# Shaping a minibinder against tRNA-specific adenosine deaminase

A phenylalanine near the C-terminus of tRNA-specific adenosine deaminase stands at the centre of the site considered here, with aromatic and aliphatic side chains of a 65-residue minibinder gathered around it. Beyond it, the target's helix becomes rich in arginine and lysine. All structures and outcomes below are computed, and no measurement of affinity supports them.

Target sequence: MTKDEKFMQEAISEALKAEQIGEVPIGAIIVVDDQIVSRAHNLRESEQRSIAHAELLAIDEACKATGSWRLEDAVLYVTLEPCPMCAGAIVLSRVKKVVFGAYDPKGGCAGTLMNLLDDERFNHQSEVIGGVLENQCGELLSQFFRNLRQRKKQAKSK

Starting binder: PVDLSGMSDREQFREVRRMAREGDSAAFDEALDFLEENDYEGYELFGPDELYALFREVERAEARQ

Predicted complex (target, then binder):
């Protein structure tokens, strides 16, 4: 396994924690000098906060842990391609590199709909690598929704 | 069965959201079956957060019936 694959496994572990509490299984970590400085997972539904995405929570925690709003030496690993909100947070916190797992056909802003992370009009650009453990990351989402459907069908069969 | 053919992504989302808001769980399920039969995962078409919100809307609508 590559270094990026090893760290993506840690983001997947965070995604599984989200699943355990009934959240969409998206996880993120932030790495500085090969050390994980923050971990987070999706909490939007549990906290009823539109900003409680894995990436944004991980960025916020990393800033606290390092004592700086600037994450210029940080690599963000996230299991799903960043949405517009999180891509903006990545740019504004000056994250050096983003590694993501599955592509997001509906909302992806790190290469799919657009790429906010490499737009020359911004003062900062992040390196972007997508598709790392892509199938594993996508299967987390597929299995989560299949399980929701299965539980729903079982509840209605009586 | 529900047939969403000929609709844009936006139109399909609006129909599925209507089914969810009305608590029409059978139509909602059939709509998801339709998408899967056409090689689409619902979360890929609507986004995972939005699809999950639709499941919660169905749940809430059913609880009120």
């Amino acid at each position: 396994m590559t270094k990026d694959e090893k760290f993506m496994q840690e983001a997947i572990s965070e995604a599984l924690k989200a699943e355990q509490i009934g959240e969409v299984p998206i996880g993120a970590i932030i790495v500085v000098d090969d050390q994980i400085v923050s971990r987070a997972h999706n909490l939007r539904e549990s906290e009823q906060r539109s900003i409680a995405h894995a990436e944004l929570l991980a960025i916020d925690e990393a800033c606290k842990a390092t004592g700086s709003w600037r994450l210029e030496d940080a690599v963000l690993y996230v299991t799903l391609e960043p949405c517009p909100m999180c891509a903006g947070a990545i740019v504004l916190s000056r994250v050096k590199k983003v590694v993501f797992g599955a592509y997001d056909p509906k909302g992806g802003c790190a290469g799919t709909l657009m790429n906010l992370l490499d737009d020359e009009r911004f003062n900062h650009q992040s390196e972007v690598i997508g598709g790392v453990l892509e199938n594993q990351c996508g299967e987390l989402l597929s299995q989560f929704f299949r399980n929701l459907r299965q539980r729903k069908k079982q509840a209605k069969s009586k | 069965p529900v047939d969403l053919s000929g609709m844009s992504d936006r139109e399909q989302f609006r129909e599925v959201r209507r089914m969810a808001r009305e608590g029409d769980s059978a139509a909602f399920d059939e709509a998801l079956d339709f998408l899967e039969e056409n090689d689409y995962e619902g979360y890929e078409l609507f986004g995972p957060d939005e699809l999950y919100a639709l499941f919660r809307e169905v749940e809430r609508a059913e609880a009120r019936q």

The central target residue, Phe145, meets Tyr43 from the binder's helix 3 and Pro48, Leu51, Tyr52 and Phe55 from its helix 4. Acidic residues of binder helix 2 face target Arg149, while binder Asp49 reaches target Arg44 and His53. Each mutant is made from and compared with the reference, the best design so far, which is initially the starting binder.

## S25M, F28L, D33T and V58D

In binder helix 2, Ser25 hydrogen-bonds to target Lys152, Asp33 pairs with target Arg149, and Phe28 has no lasting target contact. Binder Val58, in helix 4, rests against target Lys152. With all four replaced, computed binding goes down sharply.

Binder Met25 and Leu28 find no stable partner, Thr33 only grazes the target, and Asp58 forms a salt bridge with target Lys152. Further away, binder Tyr43 loses its hydrogen bonds to target Gly138 and Ser142. This suggests a change in how the binder sits, although no single replacement can be blamed.

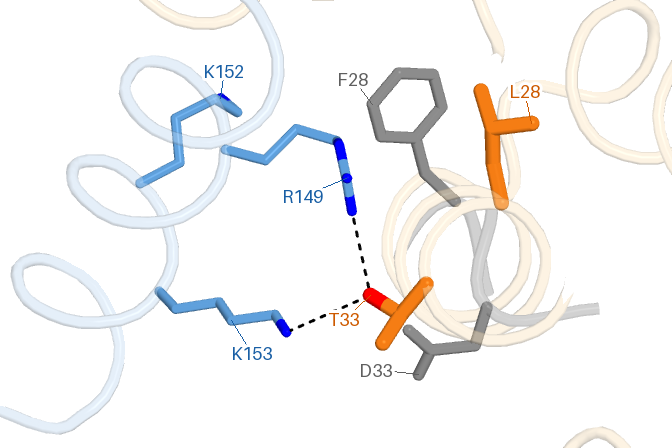
D33T and F28L near target Arg149, Lys152 and Lys153, with old side chains in gray, new ones in orange and target residues in blue. In every panel, a dashed line is a polar contact in that particular model; the discussion ignores those that don't recur across predictions.

## D29E

Binder Asp29, in helix 2, holds target Arg149 through a salt bridge and a backbone hydrogen bond. Lengthening it to glutamate leaves predicted affinity essentially unchanged. Both interactions survive, so the position appears to accommodate either length of acidic side chain. The reference stays as it is.

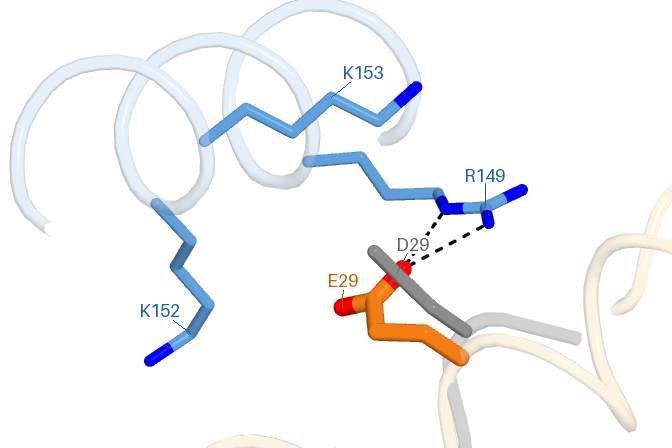
D29E beside target Arg149, Lys152 and Lys153.

## E36Q, E44D, D49S and E62R

Binder Glu36 (helix 2) pairs with target Arg149, and binder Glu44 (helix 3) lies against target Pro105. In binder helix 4, Asp49 engages target Arg44 and His53, and Glu62 bridges target Lys152 and Lys156. The predicted effect of these replacements is strongly negative.

On the binder, Gln36 offers a hydrogen bond in place of a salt bridge, Asp44 keeps the proline contact, Ser49 scarcely reaches target Arg44, and Arg62 disengages. Removing so much negative charge opposite basic target residues is a plausible cause, but the individual contributions cannot be separated.

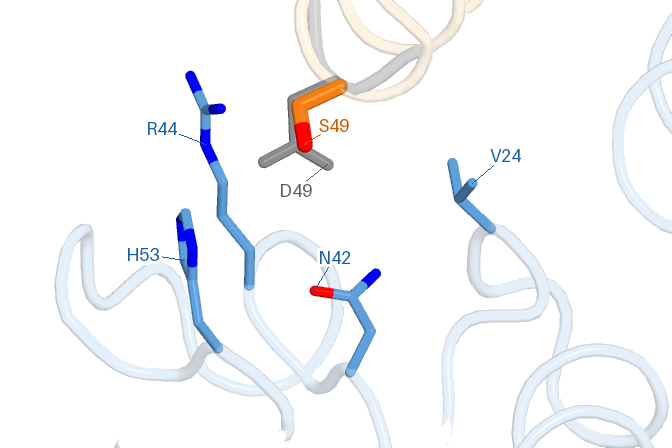
D49S with target Val24, Asn42, Arg44 and His53.

## Y43T, L45E, G47D and A53R

Binder Tyr43 lies on target Leu141, Ser142 and Phe145, hydrogen-bonding to the serine and to the target's Gly138 backbone. Binder Leu45 (helix 3) and Gly47 (the following loop) brush target Lys106, while binder Ala53 (helix 4) brushes target Arg44 and Glu45. This mutant is expected to reduce affinity greatly.

No reliable bound arrangement emerges, so the new contacts cannot be described. Loss of the aromatic ring may matter, as may replacing a flexible glycine between helices.

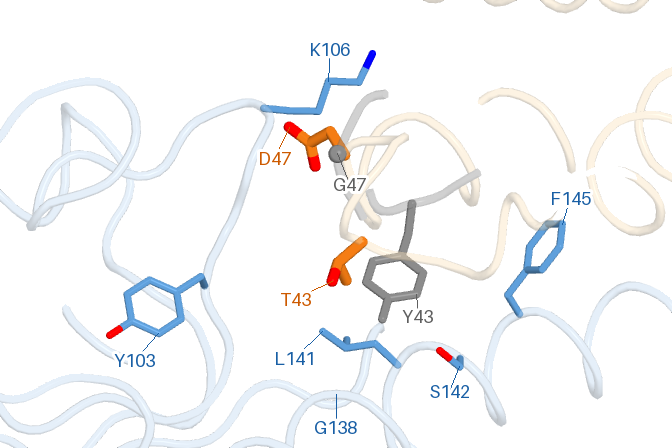
Y43T and G47D with target Lys106, Gly138, Leu141, Ser142 and Phe145.

## E62W

Near the end of helix 4, binder Glu62 forms salt bridges with target Lys152 and Lys156. With tryptophan in its place, computed binding holds about level. The indole makes no persistent target contact, which implies that these peripheral bridges are dispensable, perhaps because binder Asp29 and Asp33 now pair with target Lys152 and Lys153.

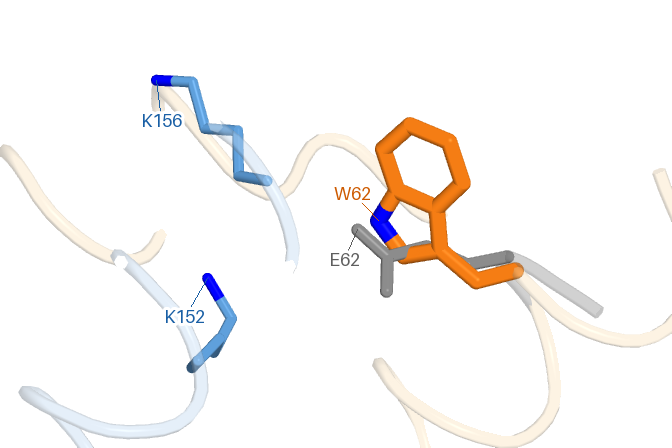
E62W beside target Lys152 and Lys156.

## L32E, Y43S, F46W and D49Y

Binder Leu32 (helix 2) leans on target Arg149, and binder Phe46 (helix 3) skims target Lys106. The binder's Tyr43 covers the patch around target Phe145, while its Asp49 engages target Arg44 and His53. Replacing all four has a large negative predicted effect.

The binder shifts on the target. Its Glu32 pairs with target Lys152 and Lys156, its Ser43 leaves the hydrophobic patch, and its Asp29 loses its bonds to target Arg149. Binder Trp46 remains marginal, whereas binder Tyr49 settles against target Ile26, Asn42, Arg44 and His53. The lost ring at position 43 and the new charge at 32 could both drive the shift, and the mutant says little about any one replacement.

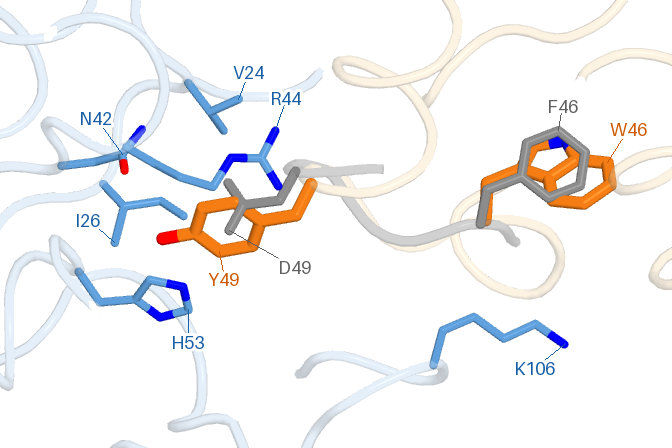
D49Y and F46W with target Ile26, Asn42, Arg44, His53 and Lys106.

## Y52F

Binder Tyr52 sits among target Val24, Glu45, Phe144, Phe145 and Leu148, and hydrogen-bonds to the backbone of target Gly22. The predicted effect of removing its hydroxyl is neutral. Phenylalanine keeps the same neighbours without the hydrogen bond, suggesting that packing supplies most of what tyrosine contributes.

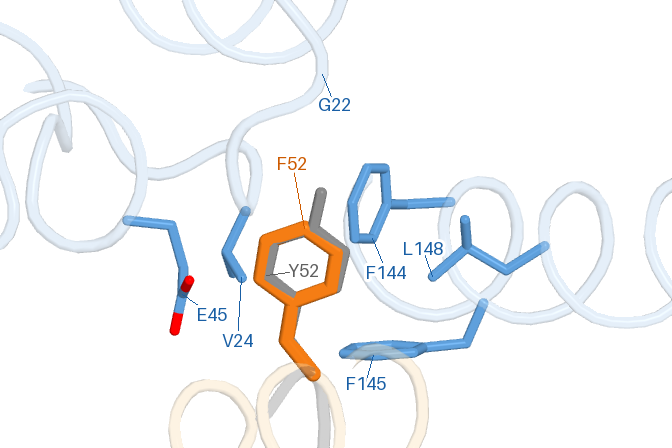
Y52F among target Gly22, Val24, Glu45, Phe144, Phe145 and Leu148.

## D49E

Early in helix 4, binder Asp49 forms a salt bridge and a backbone hydrogen bond with target Arg44, and also hydrogen-bonds to target His53. Glutamate here makes little difference to computed binding. It preserves these interactions, lies against the histidine and adds a hydrogen bond to target Asn42. The cost of ordering a longer polar side chain may offset the additions.

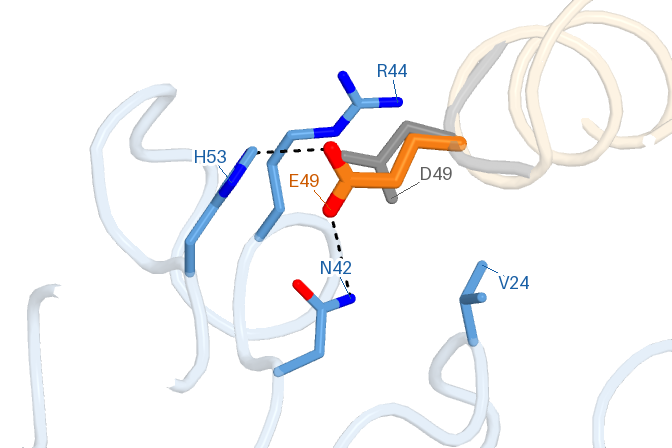
D49E with target Val24, Asn42, Arg44 and His53.

## E44F

Binder Glu44 rests on Pro105 in a target loop. When it becomes phenylalanine, computed binding goes down. The ring touches the same proline and gains no other partner, while binder Asp29 loses its salt bridge to target Arg149 and binder Tyr43 its hydrogen bond to target Ser142. The local contacts do not explain the decline.

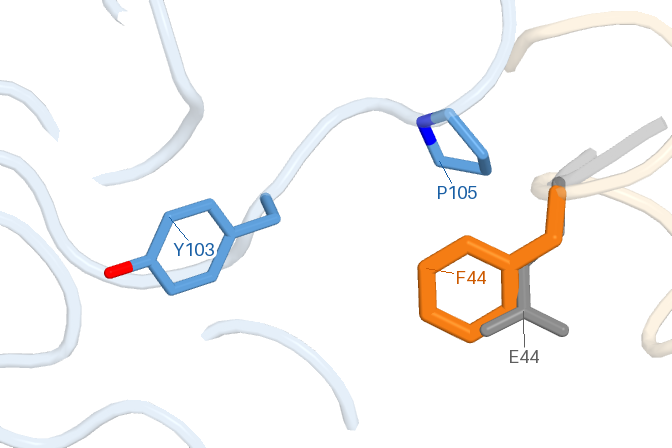
E44F beside target Tyr103 and Pro105.

## R56V

Binder Arg56, in helix 4, makes only glancing contact with target Glu45. Valine is expected to leave affinity much as it is. It sits against that glutamate, and binder Glu62 loses its bridge to target Lys156. The arginine apparently contributes little in this reference.

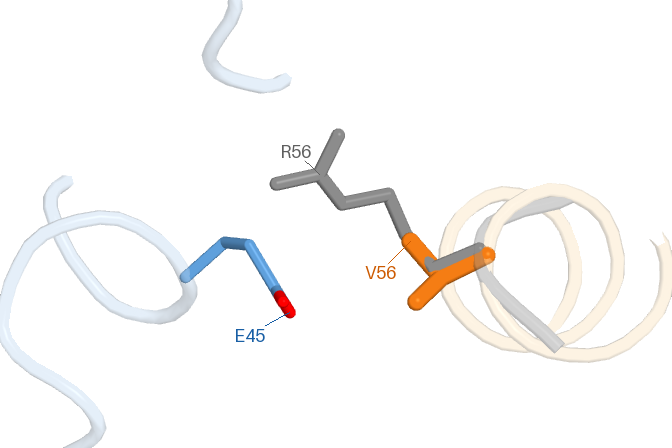
R56V beside target Glu45.

## S25F

This replacement puts an aromatic ring where binder Ser25 hydrogen-bonds to target Lys152. Predicted affinity hardly moves. The ring lies along target Lys152, Lys153 and Lys156, while binder Val58 loses its lysine contact and binder Tyr43 its hydrogen bond to target Ser142. New packing on the lysines' aliphatic stems may roughly balance these losses.

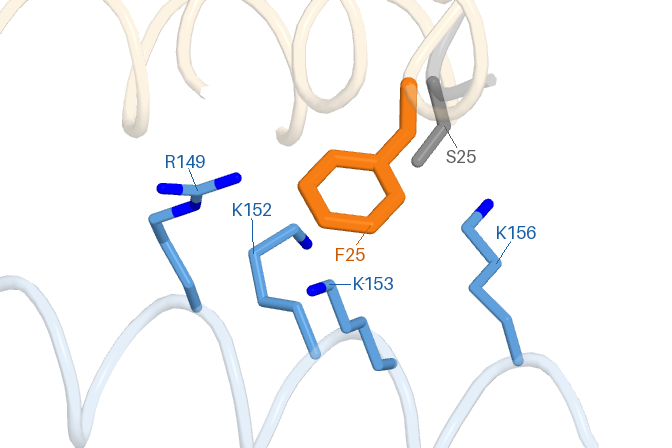
S25F with target Arg149, Lys152, Lys153 and Lys156.

## P48L

Binder Pro48, at the start of helix 4, fits against target Leu80 and Phe145. Leucine at this position is expected to reduce affinity. It additionally reaches target Val24 and Leu141, but binder Tyr43 loses its bond to the target's Gly138 backbone, and binder Asp29 moves its salt bridge from target Arg149 to Lys152. The larger side chain may crowd this spot and displace its neighbours, despite touching more of the target.

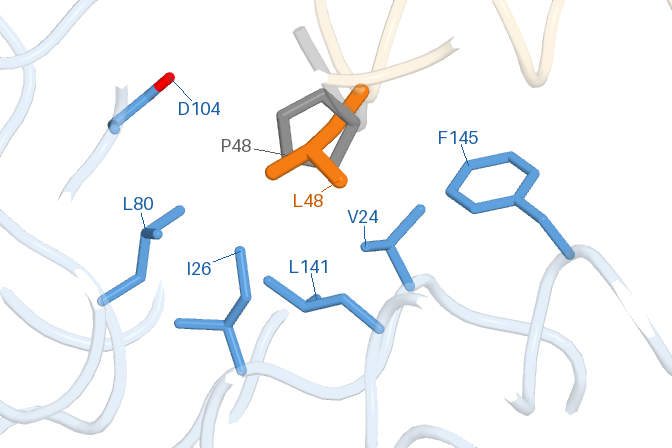
P48L among target Val24, Leu80, Leu141 and Phe145.

## D33E, P48V, Y52M and A53D

Binder Asp33 pairs with target Arg149, binder Pro48 and Tyr52 both adjoin target Phe145, and binder Ala53 lightly touches target Arg44 and Glu45. Together, the replacements leave computed binding about where it is.

Binder Val48 contacts target Val24, Leu80 and Leu141, and binder Met52 keeps the tyrosine's packing partners without its hydrogen bond. The binder's Glu33 and Asp53 hardly engage. A compact residue at 48 and a flexible hydrophobic one at 52 seem tolerable, though opposing effects could be cancelling. The starting binder remains the reference.

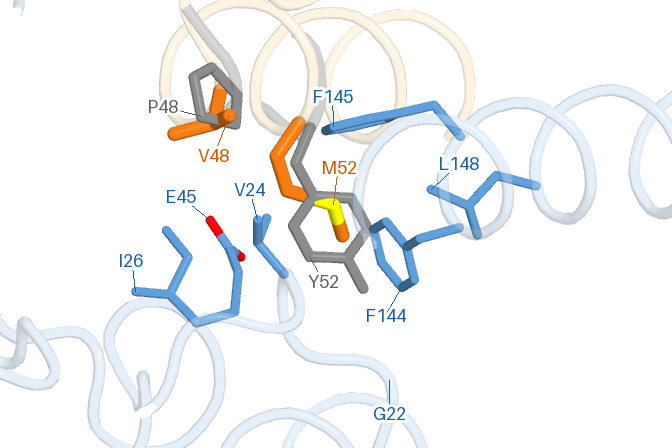
Y52M and P48V with target Gly22, Val24, Glu45, Phe144, Phe145 and Leu148.

## Y52H

Histidine replaces binder Tyr52, which spans the pocket between the target's Gly22 backbone and its Phe144, Phe145 and Leu148. The predicted effect is positive, and this mutant becomes the reference.

The imidazole retains the hydrogen bond to target Gly22 and the contacts with target Val24, Glu45, Phe144 and Phe145, giving up Leu148. Binder Ser25 also gains a backbone hydrogen bond to target Lys152. Since phenylalanine brings no predicted gain, a smaller polar ring that still hydrogen-bonds may better suit this partly polar pocket.

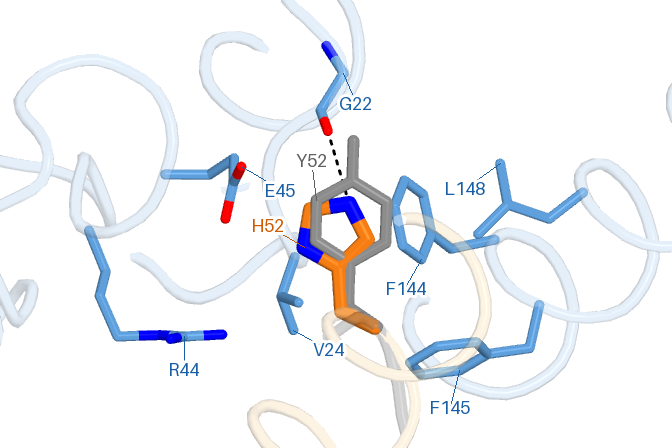
Y52H among target Gly22, Val24, Glu45, Phe144, Phe145 and Leu148.

## A26D, L32F, Y43H and D49Y

In binder helix 2, Ala26 has no stable target partner and Leu32 leans on target Arg149. Binder Tyr43 contacts target Gly138, Leu141, Ser142 and Phe145, and binder Asp49 engages target Arg44 and His53. Computed binding goes up, and all four replacements join Y52H in the new reference.

Binder Asp26 forms a salt bridge with target Lys156, and binder Phe32 lies against target Arg149. Binder His43 gives up the glycine bond but keeps the serine bond and both hydrophobic neighbours. Binder Tyr49 trades a salt bridge for broader packing over target Ile26, Arg44 and His53, still hydrogen-bonding to the latter two.

D49Y also appears in the shifted mutant containing L32E and Y43S, so its setting probably matters: here position 32 stays hydrophobic and position 43 keeps a ring. No replacement can be credited alone.

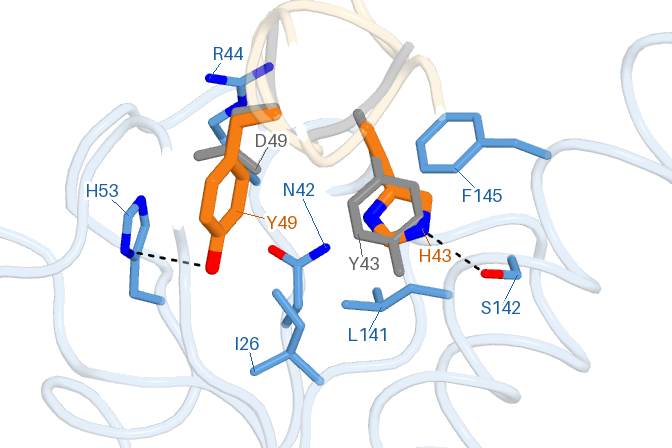
D49Y and Y43H with target Ile26, Arg44, His53, Leu141, Ser142 and Phe145.

## F32Y, H43E, H52S and V58L

Binder Phe32 and Val58 rest on target Arg149 and Lys152, respectively. Binder His43 and His52 both touch target Phe145 and hydrogen-bond to target Ser142 and Gly22, respectively. For this mutant the predicted effect is negative, and the reference is retained.

Binder Tyr32 and Leu58 keep their predecessors' partners. Binder Glu43 holds the serine bond but loses target Leu141, and binder Ser52 touches only target Phe145. Removal of the two rings, leaving the central site underfilled, is the likeliest explanation, although neither change is isolated.

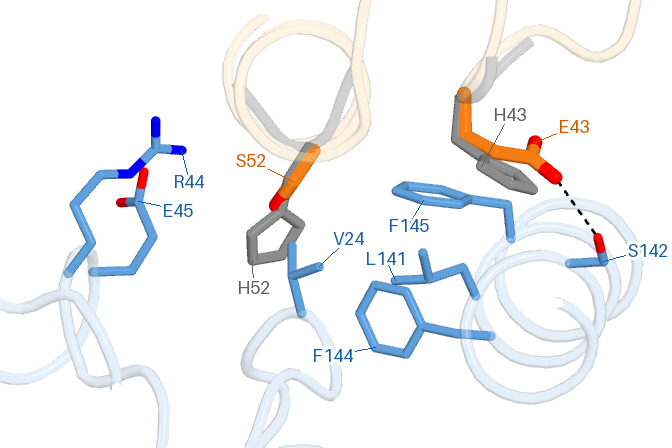
H52S and H43E with target Val24, Glu45, Leu141, Ser142, Phe144 and Phe145.

## R56M

In the present reference, binder Arg56 forms a salt bridge with target Glu45. Methionine produces no appreciable change in predicted affinity and is not carried forward. It lies against the glutamate without pairing charges, which suggests that the bridge offers little advantage over simple packing.

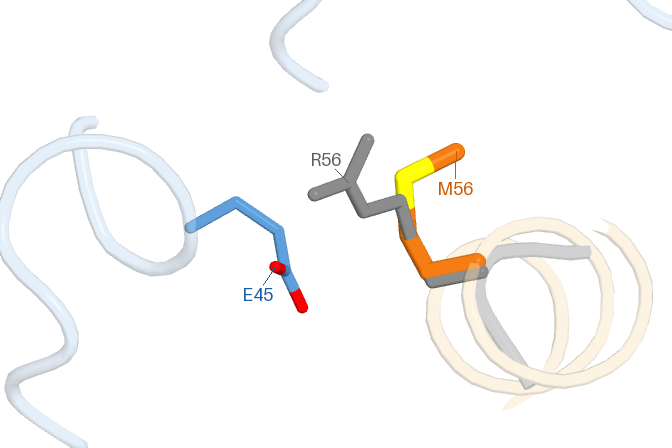
R56M beside target Glu45.

## What the target wants from a binder

The best design overall carries A26D, L32F, Y43H, D49Y and Y52H. It is predicted to bind better than the starting binder, and its interface is modelled with confidence.

Final binder: PVDLSGMSDREQFREVRRMAREGDSDAFDEAFDFLEENDYEGHELFGPYELHALFREVERAEARQ

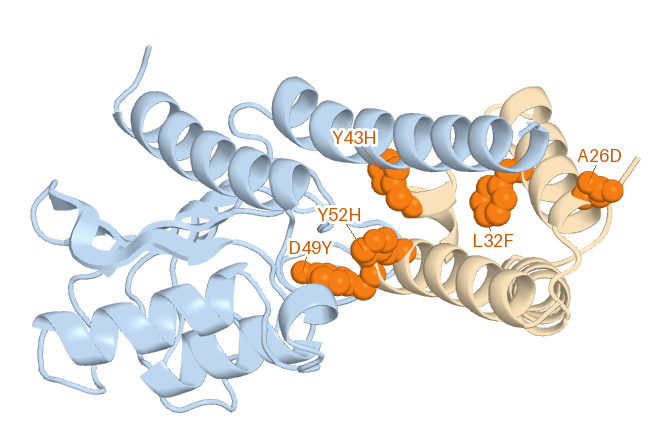
The whole final complex, with the target in pale blue, the binder in pale orange and side chains that differ from the start as orange spheres.

The predictions favor a binder that surrounds target Phe145 with closely fitting side chains. At binder position 52 they favor histidine, which combines packing with a hydrogen bond to target Gly22 and is the only replacement that improves computed binding by itself. At binder position 43 they favor a polar ring, tyrosine or histidine, covering target Leu141 and Phe145 within reach of Ser142. Binder position 48 suits a compact residue such as proline. Binder Leu51 and Phe55 complete this hydrophobic centre, although neither is varied.

Around that centre, the favored binder has a tyrosine or an acid at position 49 that reaches both target Arg44 and His53, and a hydrophobic residue at position 32 against target Arg149. Its helix 2 presents acids at 26, 29, 33 and 36 to the target's basic helix. Binder positions 25, 56 and 62 appear more permissive, each accepting a very different side chain with little predicted effect.

The predictions disfavor leucine at binder position 48 and phenylalanine at 44. With less certainty, because the evidence comes from combined replacements, they also disfavor removing the ring at 43, shrinking 52 to serine, placing a charge at 32, and stripping several interface acids at once.